# A nanobody against replication factor A protein 3

A phenylalanine, the only aromatic residue of the site, sits in a target loop near acidic side chains and hydrophobic strand residues. The target is replication factor A protein 3 from Pucciniomycotina, possibly a single domain of it.

Target sequence: MERPTPRVNSARLQDHIGKTVRLIGKVISLEGESALLETSDSGQVTVKLSRTSNFADVYVEVIGRVSEDLSITELASINMGDKIDMDLVEKTVELTHRHPDIFPSSE

Starting nanobody: EVQLVESGGGLVQTGGSLRLSCTASGSISNFLRMGWYRQVPGTQYELVAGIDNGGNTKYEDSVKGRFTISRDNAKNTLYLQMNSLKPEDTGMYYCAGLRAGETEESWGQGTQVTVSS

A model of the two together, with the target as the first chain:
């Protein structure tokens, strides 16, 4: 059984190059085929938008592949509303990475 | 800063039509969503029609089938086509939108719509 897609912040992107991740961010700008998101650790990440993308809320969750330049190529996204506790998101990201054996996995 | 300026309001008889326009001083492609709100004096603002960045629309129940929201990114303009107007549609109509990077909507000054019997 494959492990669930990891949730990351900006600091953890370089450890996931070439992998699919999930990231919650605040939409800072939309520029043609890309968006800039502010992450839970107050970083920024560029998302290369899919053709079916619809970033319509202040906060979105992006599922996508991390590129060498640490951008994320969007595979899917979820509008998350206008109010998200990003401090809680950050704590959840760090807890998940510090305690990988608590989450379901298979050998 | 972006400024939103409404136009196209006025006095119209029951059953008539109006088209409201909202022109932005900057690009509307950076808006996550935009909409038209109305206020009858002494009441809260209500969303009349909304359109998001992907073109999905939402309408208040009492205007469905009569009003159509649309946007033209090339002209930086949001429209509200209002057909089959009724006296209860009377009110001040505001254009508003939420830009990427902001947490509060930008609002226009409003345009008055008055529907007479």
């Amino acid at each position: 059984m494959e492990r669930p897609t990891p949730r990351v912040n900006s600091a953890r992107l370089q450890d996931h190059i070439g992998k699919t991740v999930r990231l919650i961010g605040k939409v800072i700008s939309l520029e043609g085929e890309s968006a800039l998101l502010e992450t839970s650790d107050s970083g920024q990440v560029t998302v290369k938008l899919s053709r079916t993308s619809n970033f319509a809320d202040v906060y979105v969750e992006v599922i996508g592949r991390v590129s060498e330049d640490l951008s994320i190529t969007e595979l899917a996204s979820i509008n998350m509303g206008d109010k998200i506790d990003m401090d809680l998101v950050e704590k959840t990201v760090e807890l998940t990475h510090r305690h990988p054996d608590i989450f379901p996995s298979s050998e | 800063e972006v400024q939103l300026v409404e136009s196209g309001g006025g006095l119209v008889q029951t059953g008539g039509s109006l088209r409201l326009s909202c022109t932005a001083s900057g690009s509307i492609s950076n808006f996550l969503r935009m909409g038209w709100y109305r206020q009858v004096p002494g009441t809260q603002y209500e969303l009349v029609a909304g359109i998001d960045n992907g073109g999905n629309t939402k309408y208040e129940d009492s205007v469905k089938g009569r009003f159509t929201i649309s946007r033209d990114n090339a002209k930086n303009t949001l429209y509200l086509q209002m057909n089959s107007l009724k006296p209860e549609d009377t009110g001040m109509y505001y254009c508003a939108g939420l830009r990427a990077g902001e947490t509060e909507e930008s609002w226009g000054q409003g345009t008055q719509v008055t529907v007479s019997s």

All structures and binding effects here are computed estimates that experiments would need to confirm. Numbering runs sequentially along each chain and follows no antibody scheme. Each design mutates the baseline, the best binder so far.

## Design 1

Q: Is p.Arg33Tyr in CDR1 a predicted upgrade for binding?

A: No, a downgrade. Arg33 hydrogen-bonds to the backbone of target Ala56 and forms a salt bridge with target Asp82. Tyrosine yields no reliable pose, perhaps because it lacks the positive charge.

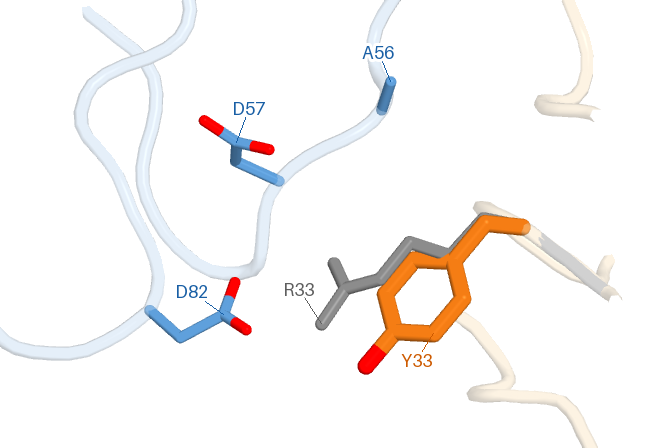
p.Arg33Tyr overlaid on the earlier pose, with the old side chain gray, the new one orange, and target Ala56, Asp57 and Asp82 blue. Only one of the repeated predictions is pictured each time, with dashes for its possible hydrogen bonds; only those that persist from model to model count as bonds in the text.

## Design 2

Q: Is p.Leu32Ile in CDR1 a predicted gain, loss or neutral change?

A: A loss. Leu32 rests against target Val27, Ala56 and Asp57, whereas the isoleucine variant cannot be placed confidently. Branching closer to the backbone may spoil the fit.

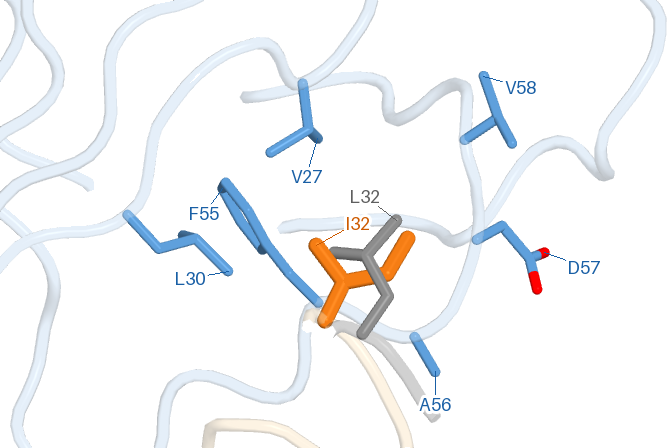
p.Leu32Ile near target Val27, Ala56 and Asp57.

## Design 3

Q: Is p.Gly101Leu in CDR3 harmful or helpful?

A: Harmful, by prediction. Gly101 hydrogen-bonds backbone to backbone with target Val27, and leucine leaves the pose uncertain. Such a close approach to a strand may favor glycine's small size and flexibility.

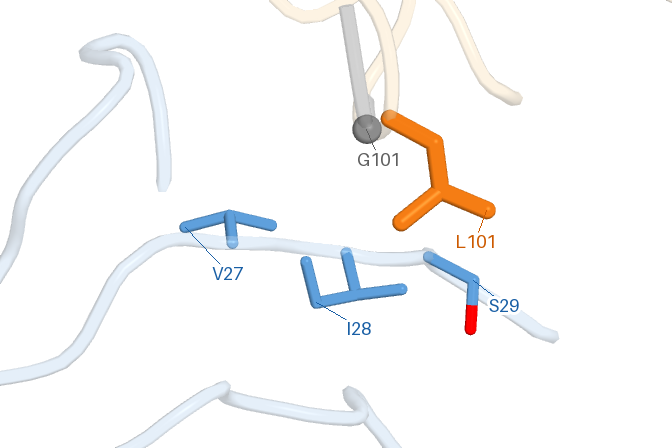
p.Gly101Leu overlaid on the earlier pose beside target Val27, Ile28 and Ser29.

## Design 4

Q: Is p.Ser29Lys in CDR1 with p.Gly101Arg expected to improve on the baseline?

A: No, it is a downgrade, with no dependable pose. Binder Ser29 only grazes target Leu30, while Gly101 pairs with the target strand. Losing glycine is a plausible cause, but the mutations are not separated.

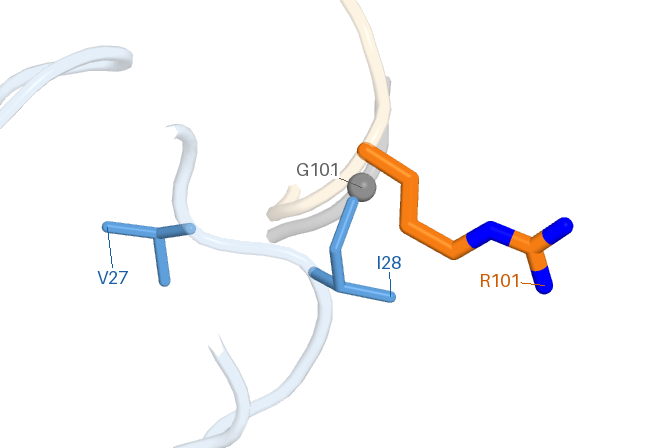
p.Gly101Arg beside target Val27 and Ile28.

## Design 5

Q: How should p.Gly54Arg in CDR2 be labelled: gain, loss or neutral?

A: A predicted gain, and the new baseline. Glycine's backbone bonds to target Asn54; arginine instead hydrogen-bonds to the backbone of target Arg51 and Ser53 and lies against Ser53. Its reach plausibly suits this loop. Binder Leu98 also gains contact with target Asp57, while binder Asn30 loses its bond to target Leu30.

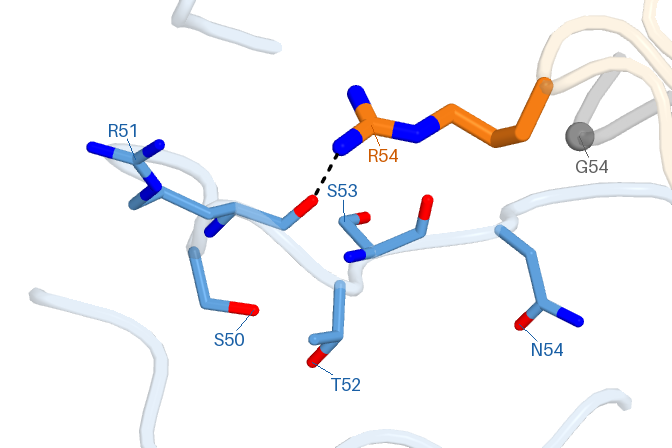
p.Gly54Arg beside target Arg51, Ser53 and Asn54.

## Design 6

Q: Does p.Lys58Asn in CDR2 hurt or help modelled binding?

A: Neither, apparently. Neither side chain touches the target consistently, which probably explains the indifference, although binder Leu32 picks up target Phe55. Lys58 stays.

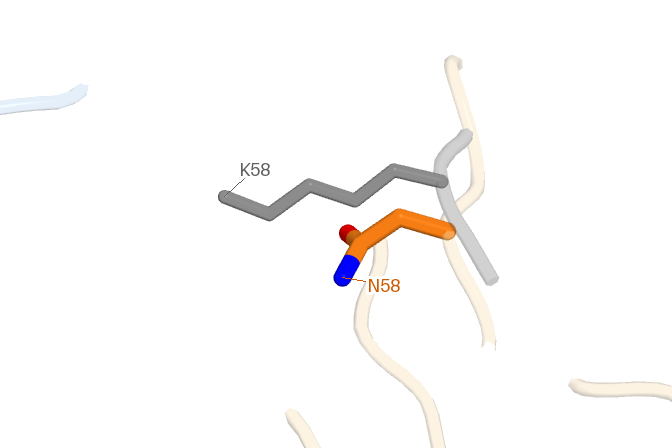
p.Lys58Asn, with no target residue close enough to draw.

## Design 7

Q: Is p.Arg54Ser a computed upgrade?

A: No, a large downgrade. Serine probably cannot reproduce arginine's bonds to the backbone of target Arg51 and Ser53, and no trustworthy pose emerges. This baseline seems to depend on them.

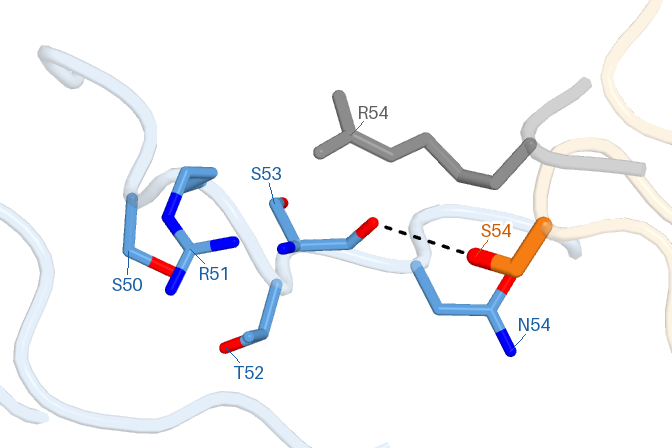
p.Arg54Ser near target Arg51, Ser53 and Asn54.

## Design 8

Q: Gain, loss or neutral: what is predicted for p.Asn53Phe in CDR2?

A: A gain, and it is carried forward. Asparagine hydrogen-bonds to the backbone of target Phe55; phenylalanine nestles against target Leu30, Leu49 and Phe55, and binder Leu32 also reaches Phe55. Covering this hydrophobic patch seems to outweigh lost bonds, including those from binder Arg54 to target Ser53 and binder Gly101 to target Ile28.

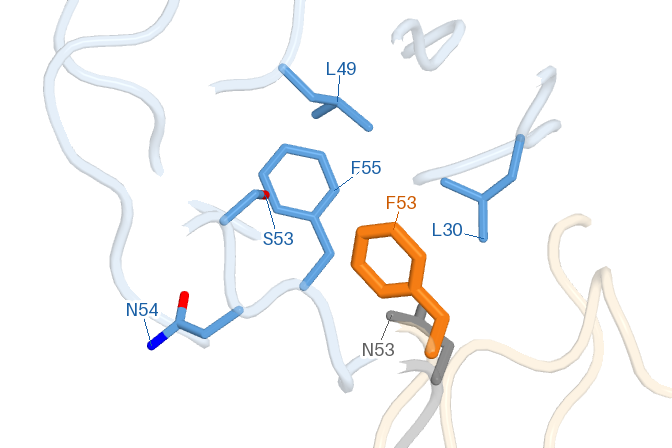
p.Asn53Phe among target Leu30, Leu49 and Phe55.

## Design 9

Q: Is p.Arg33Trp expected to be harmful or helpful?

A: Harmful, apparently. Tryptophan keeps the bond to target Ala56 and packs there, but forfeits the salt bridges arginine now makes with target Asp57 and Asp82. Binder Leu32 also loses target Val27. New hydrogen bonds elsewhere do not compensate, suggesting that charge matters here.

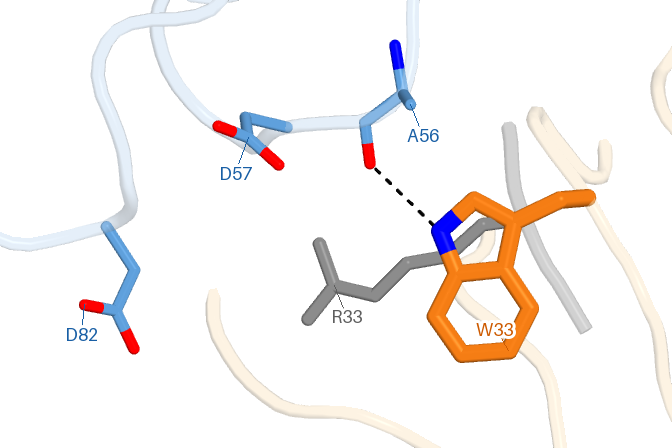
p.Arg33Trp beside target Ala56, Asp57 and Asp82.

## Design 10

Q: Does p.Ala100Ile in CDR3 upgrade predicted binding?

A: No, it downgrades it. Isoleucine adds target Leu30 to alanine's contact with target Ser29. However, binder Leu32 loses target Val27 and Leu30, and binder Phe53 loses target Leu49. Despite some gains elsewhere, the extra bulk seems to displace useful packing.

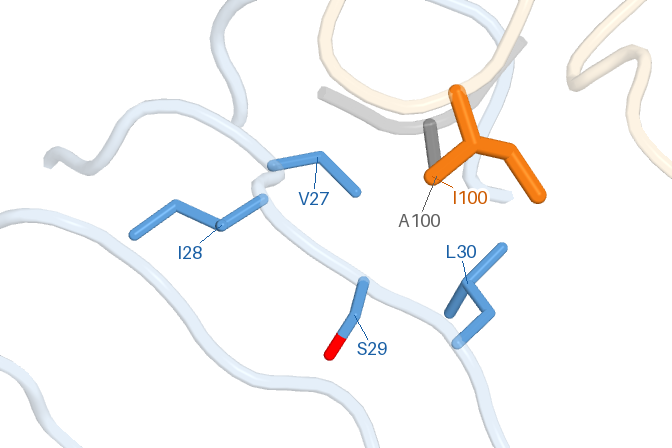
p.Ala100Ile against target Ser29 and Leu30.

## Design 11

Q: Is p.Leu98Arg in CDR3 modelled as a gain, a loss or neutral?

A: A large loss. Leu98 lies against target Asp57 and Val58, and arginine gives no convincing pose. Despite the nearby acid, this spot appears to prefer nonpolar packing.

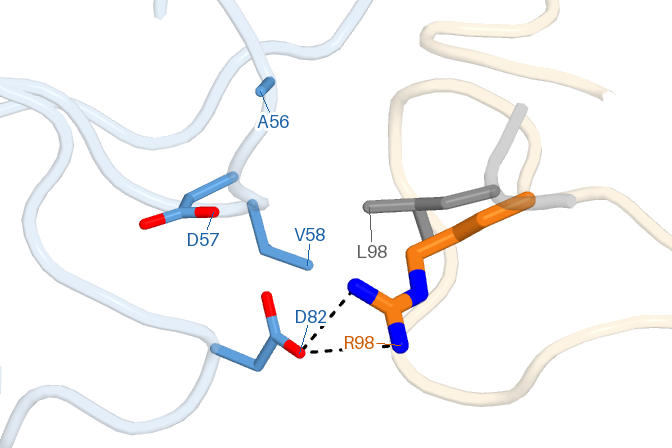
p.Leu98Arg near target Asp57, Val58 and Asp82.

## Design 12

Q: Is p.Asn30Phe in CDR1 with p.Thr103Trp in CDR3 harmful or helpful?

A: Very harmful, by prediction. Asn30 merely brushes target Leu30, and phenylalanine finds no stable contact. Thr103 skims target Lys26 and Val58, while tryptophan packs on Lys26. The contacts do not explain the drop, and neither mutation is isolated.

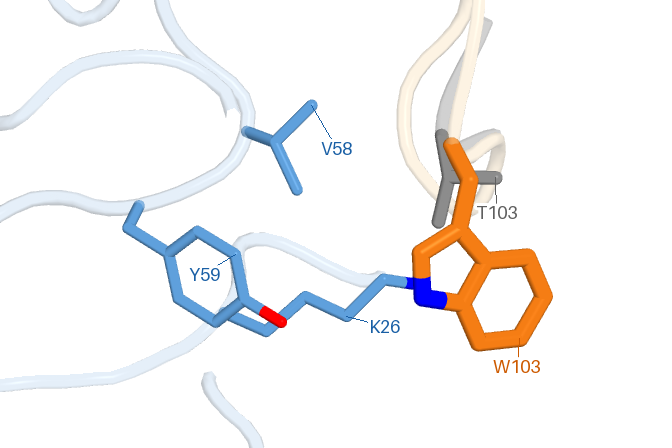
p.Thr103Trp near target Lys26, Val58 and Tyr59.

## Design 13

Q: Is p.Glu102Met in CDR3 an expected upgrade?

A: No, a sideways move, so Glu102 stays. Glutamate hardly reaches target Val58, and methionine only grazes target Lys26 and Val58. Binder Phe53 adds contact with target Asn54, but the mutated position seems peripheral.

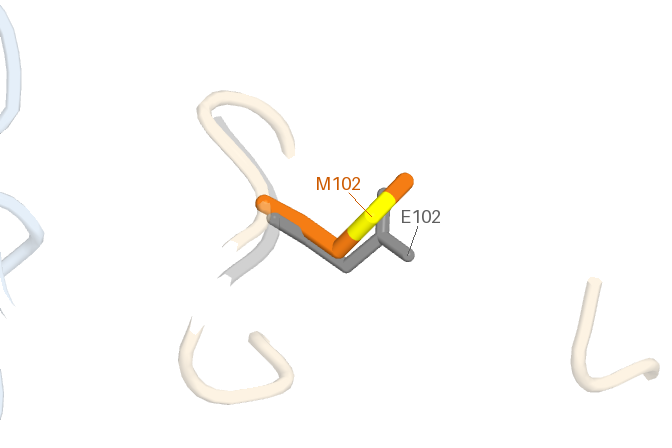
p.Glu102Met, with no target residue near enough to show.

## Design 14

Q: Which label fits p.Arg54Gln with p.Gly101Tyr: gain, loss or neutral?

A: A large predicted loss, without a reliable pose. In the baseline, Arg54 bonds to the backbone of target Ser50 and Gly101 to that of target Val27. Either mutation, or both, could be responsible.

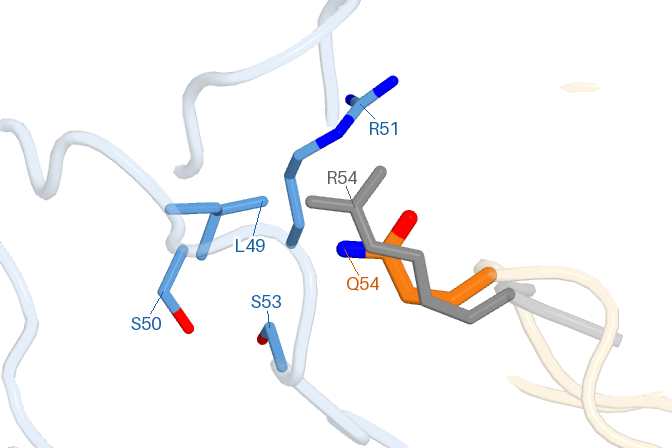
p.Arg54Gln near target Ser50, Arg51 and Ser53.

## Design 15

Q: Does p.Phe53Met harm or help computed binding?

A: It apparently harms it. Methionine keeps target Leu30 but gives up target Leu49 and Phe55, and binder Arg54 loses its bond to target Ser50. Binder Gly101 regains target Ile28, yet a flexible chain seems to cover the patch less well than a ring.

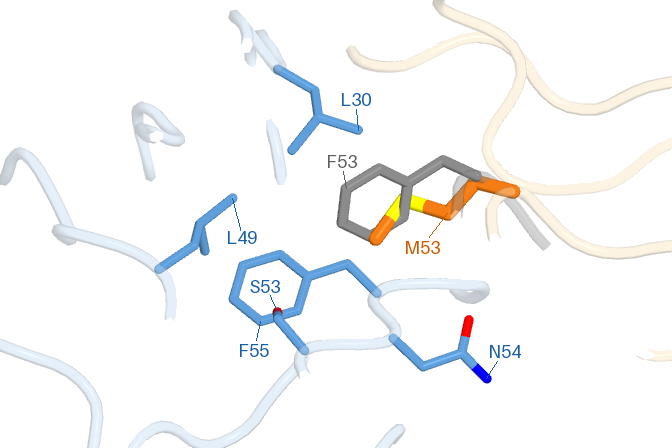
p.Phe53Met among target Leu30, Leu49 and Phe55.

## Design 16

Q: Is p.Gly101Ser predicted to beat the baseline?

A: No, it is a downgrade. Serine preserves the backbone bond to target Val27 and adds packing on target Ile28, so contacts do not explain the result. The loop may need a conformation that glycine adopts more easily.

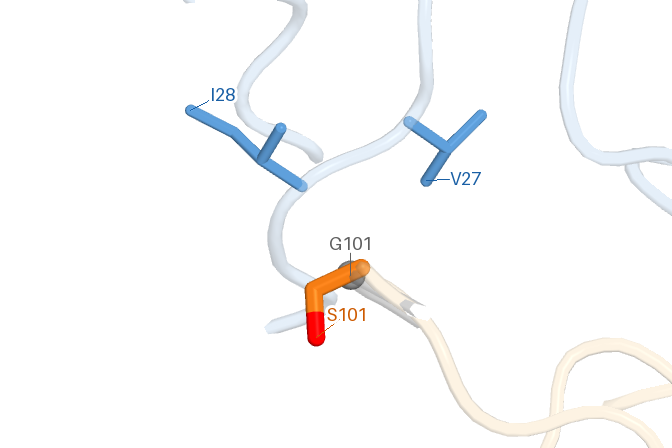
p.Gly101Ser beside target Val27 and Ile28.

## Design 17

Q: Is p.Asp52Arg in CDR2 with p.Thr103Ser a gain, a loss or neutral?

A: A predicted gain, and both enter the baseline. Asp52 only skirts target Asn54, Phe55 and Ala56, whereas arginine packs on Ala56. Serine turns threonine's glancing contact with target Lys26 into a hydrogen bond. Binder Phe53 loses target Phe55. Either new contact may help, and the credit cannot be divided.

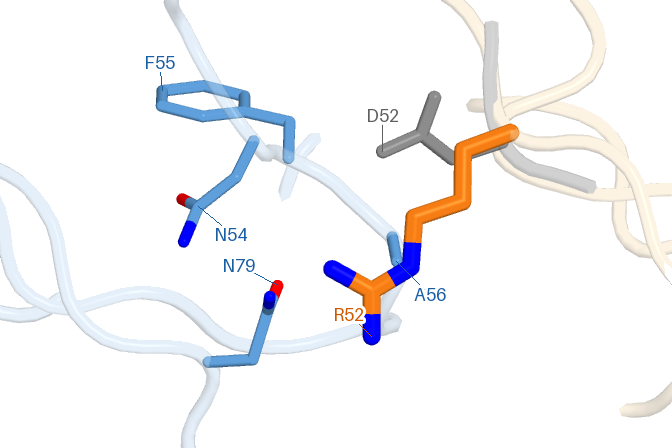
p.Asp52Arg near target Asn54, Phe55 and Ala56.

## Design 18

Q: On this baseline, is p.Arg54Ser harmful or helpful?

A: Neither, by prediction, so Arg54 stays. Arginine's salt bridge with target Glu33 and bond to target Ser50 give way to a serine hydrogen bond with target Asn54. Binder Arg52 and Asn56 also engage that asparagine, which may explain why the mutation so costly in Design 7 is now tolerated.

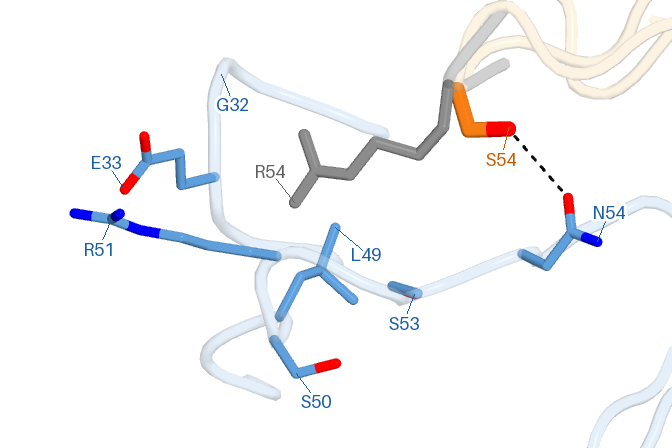
p.Arg54Ser near target Glu33, Ser50 and Asn54.

## Design 19

Q: Is p.Arg33Ile a modelled upgrade?

A: No, a large downgrade, with no credible pose. Arginine bonds to target Ala56 and bridges to target Asp57 and Asp82. Isoleucine has neither charge nor a side-chain hydrogen-bond donor, which probably leaves those acids without a partner.

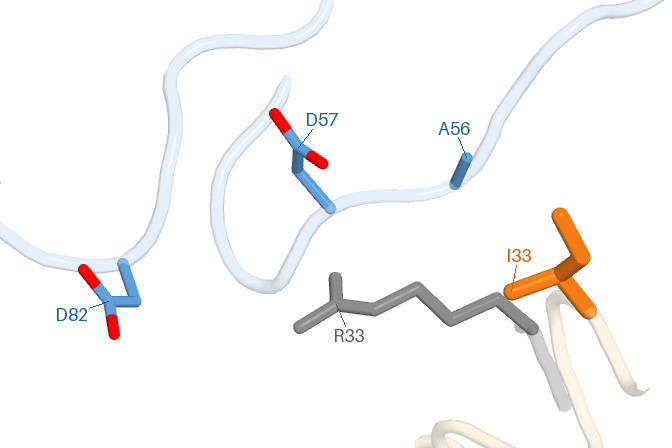
p.Arg33Ile near target Ala56, Asp57 and Asp82.

## What this target wants

The best binder is Design 17, which carries p.Asp52Arg, p.Asn53Phe, p.Gly54Arg and p.Thr103Ser. It is predicted to bind far better than the starting nanobody, with a confidently modelled interface.

Final nanobody: EVQLVESGGGLVQTGGSLRLSCTASGSISNFLRMGWYRQVPGTQYELVAGIRFRGNTKYEDSVKGRFTISRDNAKNTLYLQMNSLKPEDTGMYYCAGLRAGESEESWGQGTQVTVSS

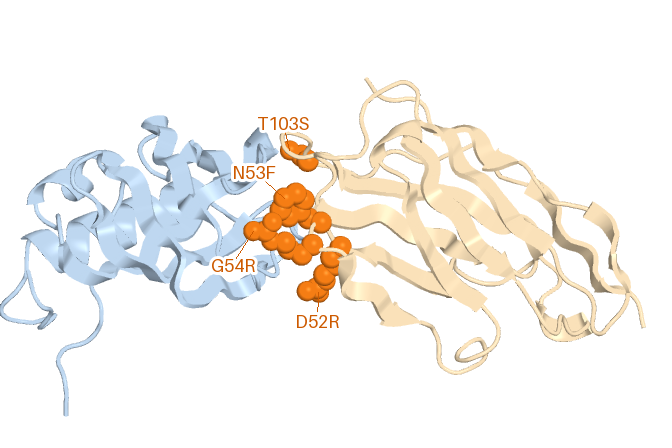
The final complex, with the target pale blue, the binder pale orange and the mutated side chains as orange spheres.

The predictions favor binder Arg33 as a charged partner for target Asp57 and Asp82. They favor hydrophobic packing from binder Leu32 on target Val27, Leu30, Phe55 and Ala56, from binder Phe53 on target Leu30 and Leu49, and from binder Leu98 on target Asp57 and Val58. Along the target strand from Val27 to Leu30, they favor small residues: binder Ala100 and the backbone-pairing Gly101.

Binder Arg54 suits target Glu33 and Ser50, although serine does about as well in the final context. Binder Arg52 and Ser103, meeting target Ala56 and Lys26, are supported only as a pair. The mutations tried at binder positions 58 and 102 make little difference.

The predictions argue against an uncharged residue at binder position 33, isoleucine at 32, a smaller or flexible replacement for the ring at 53, arginine at 98, and added bulk at 100 or 101, even when it brings a new contact.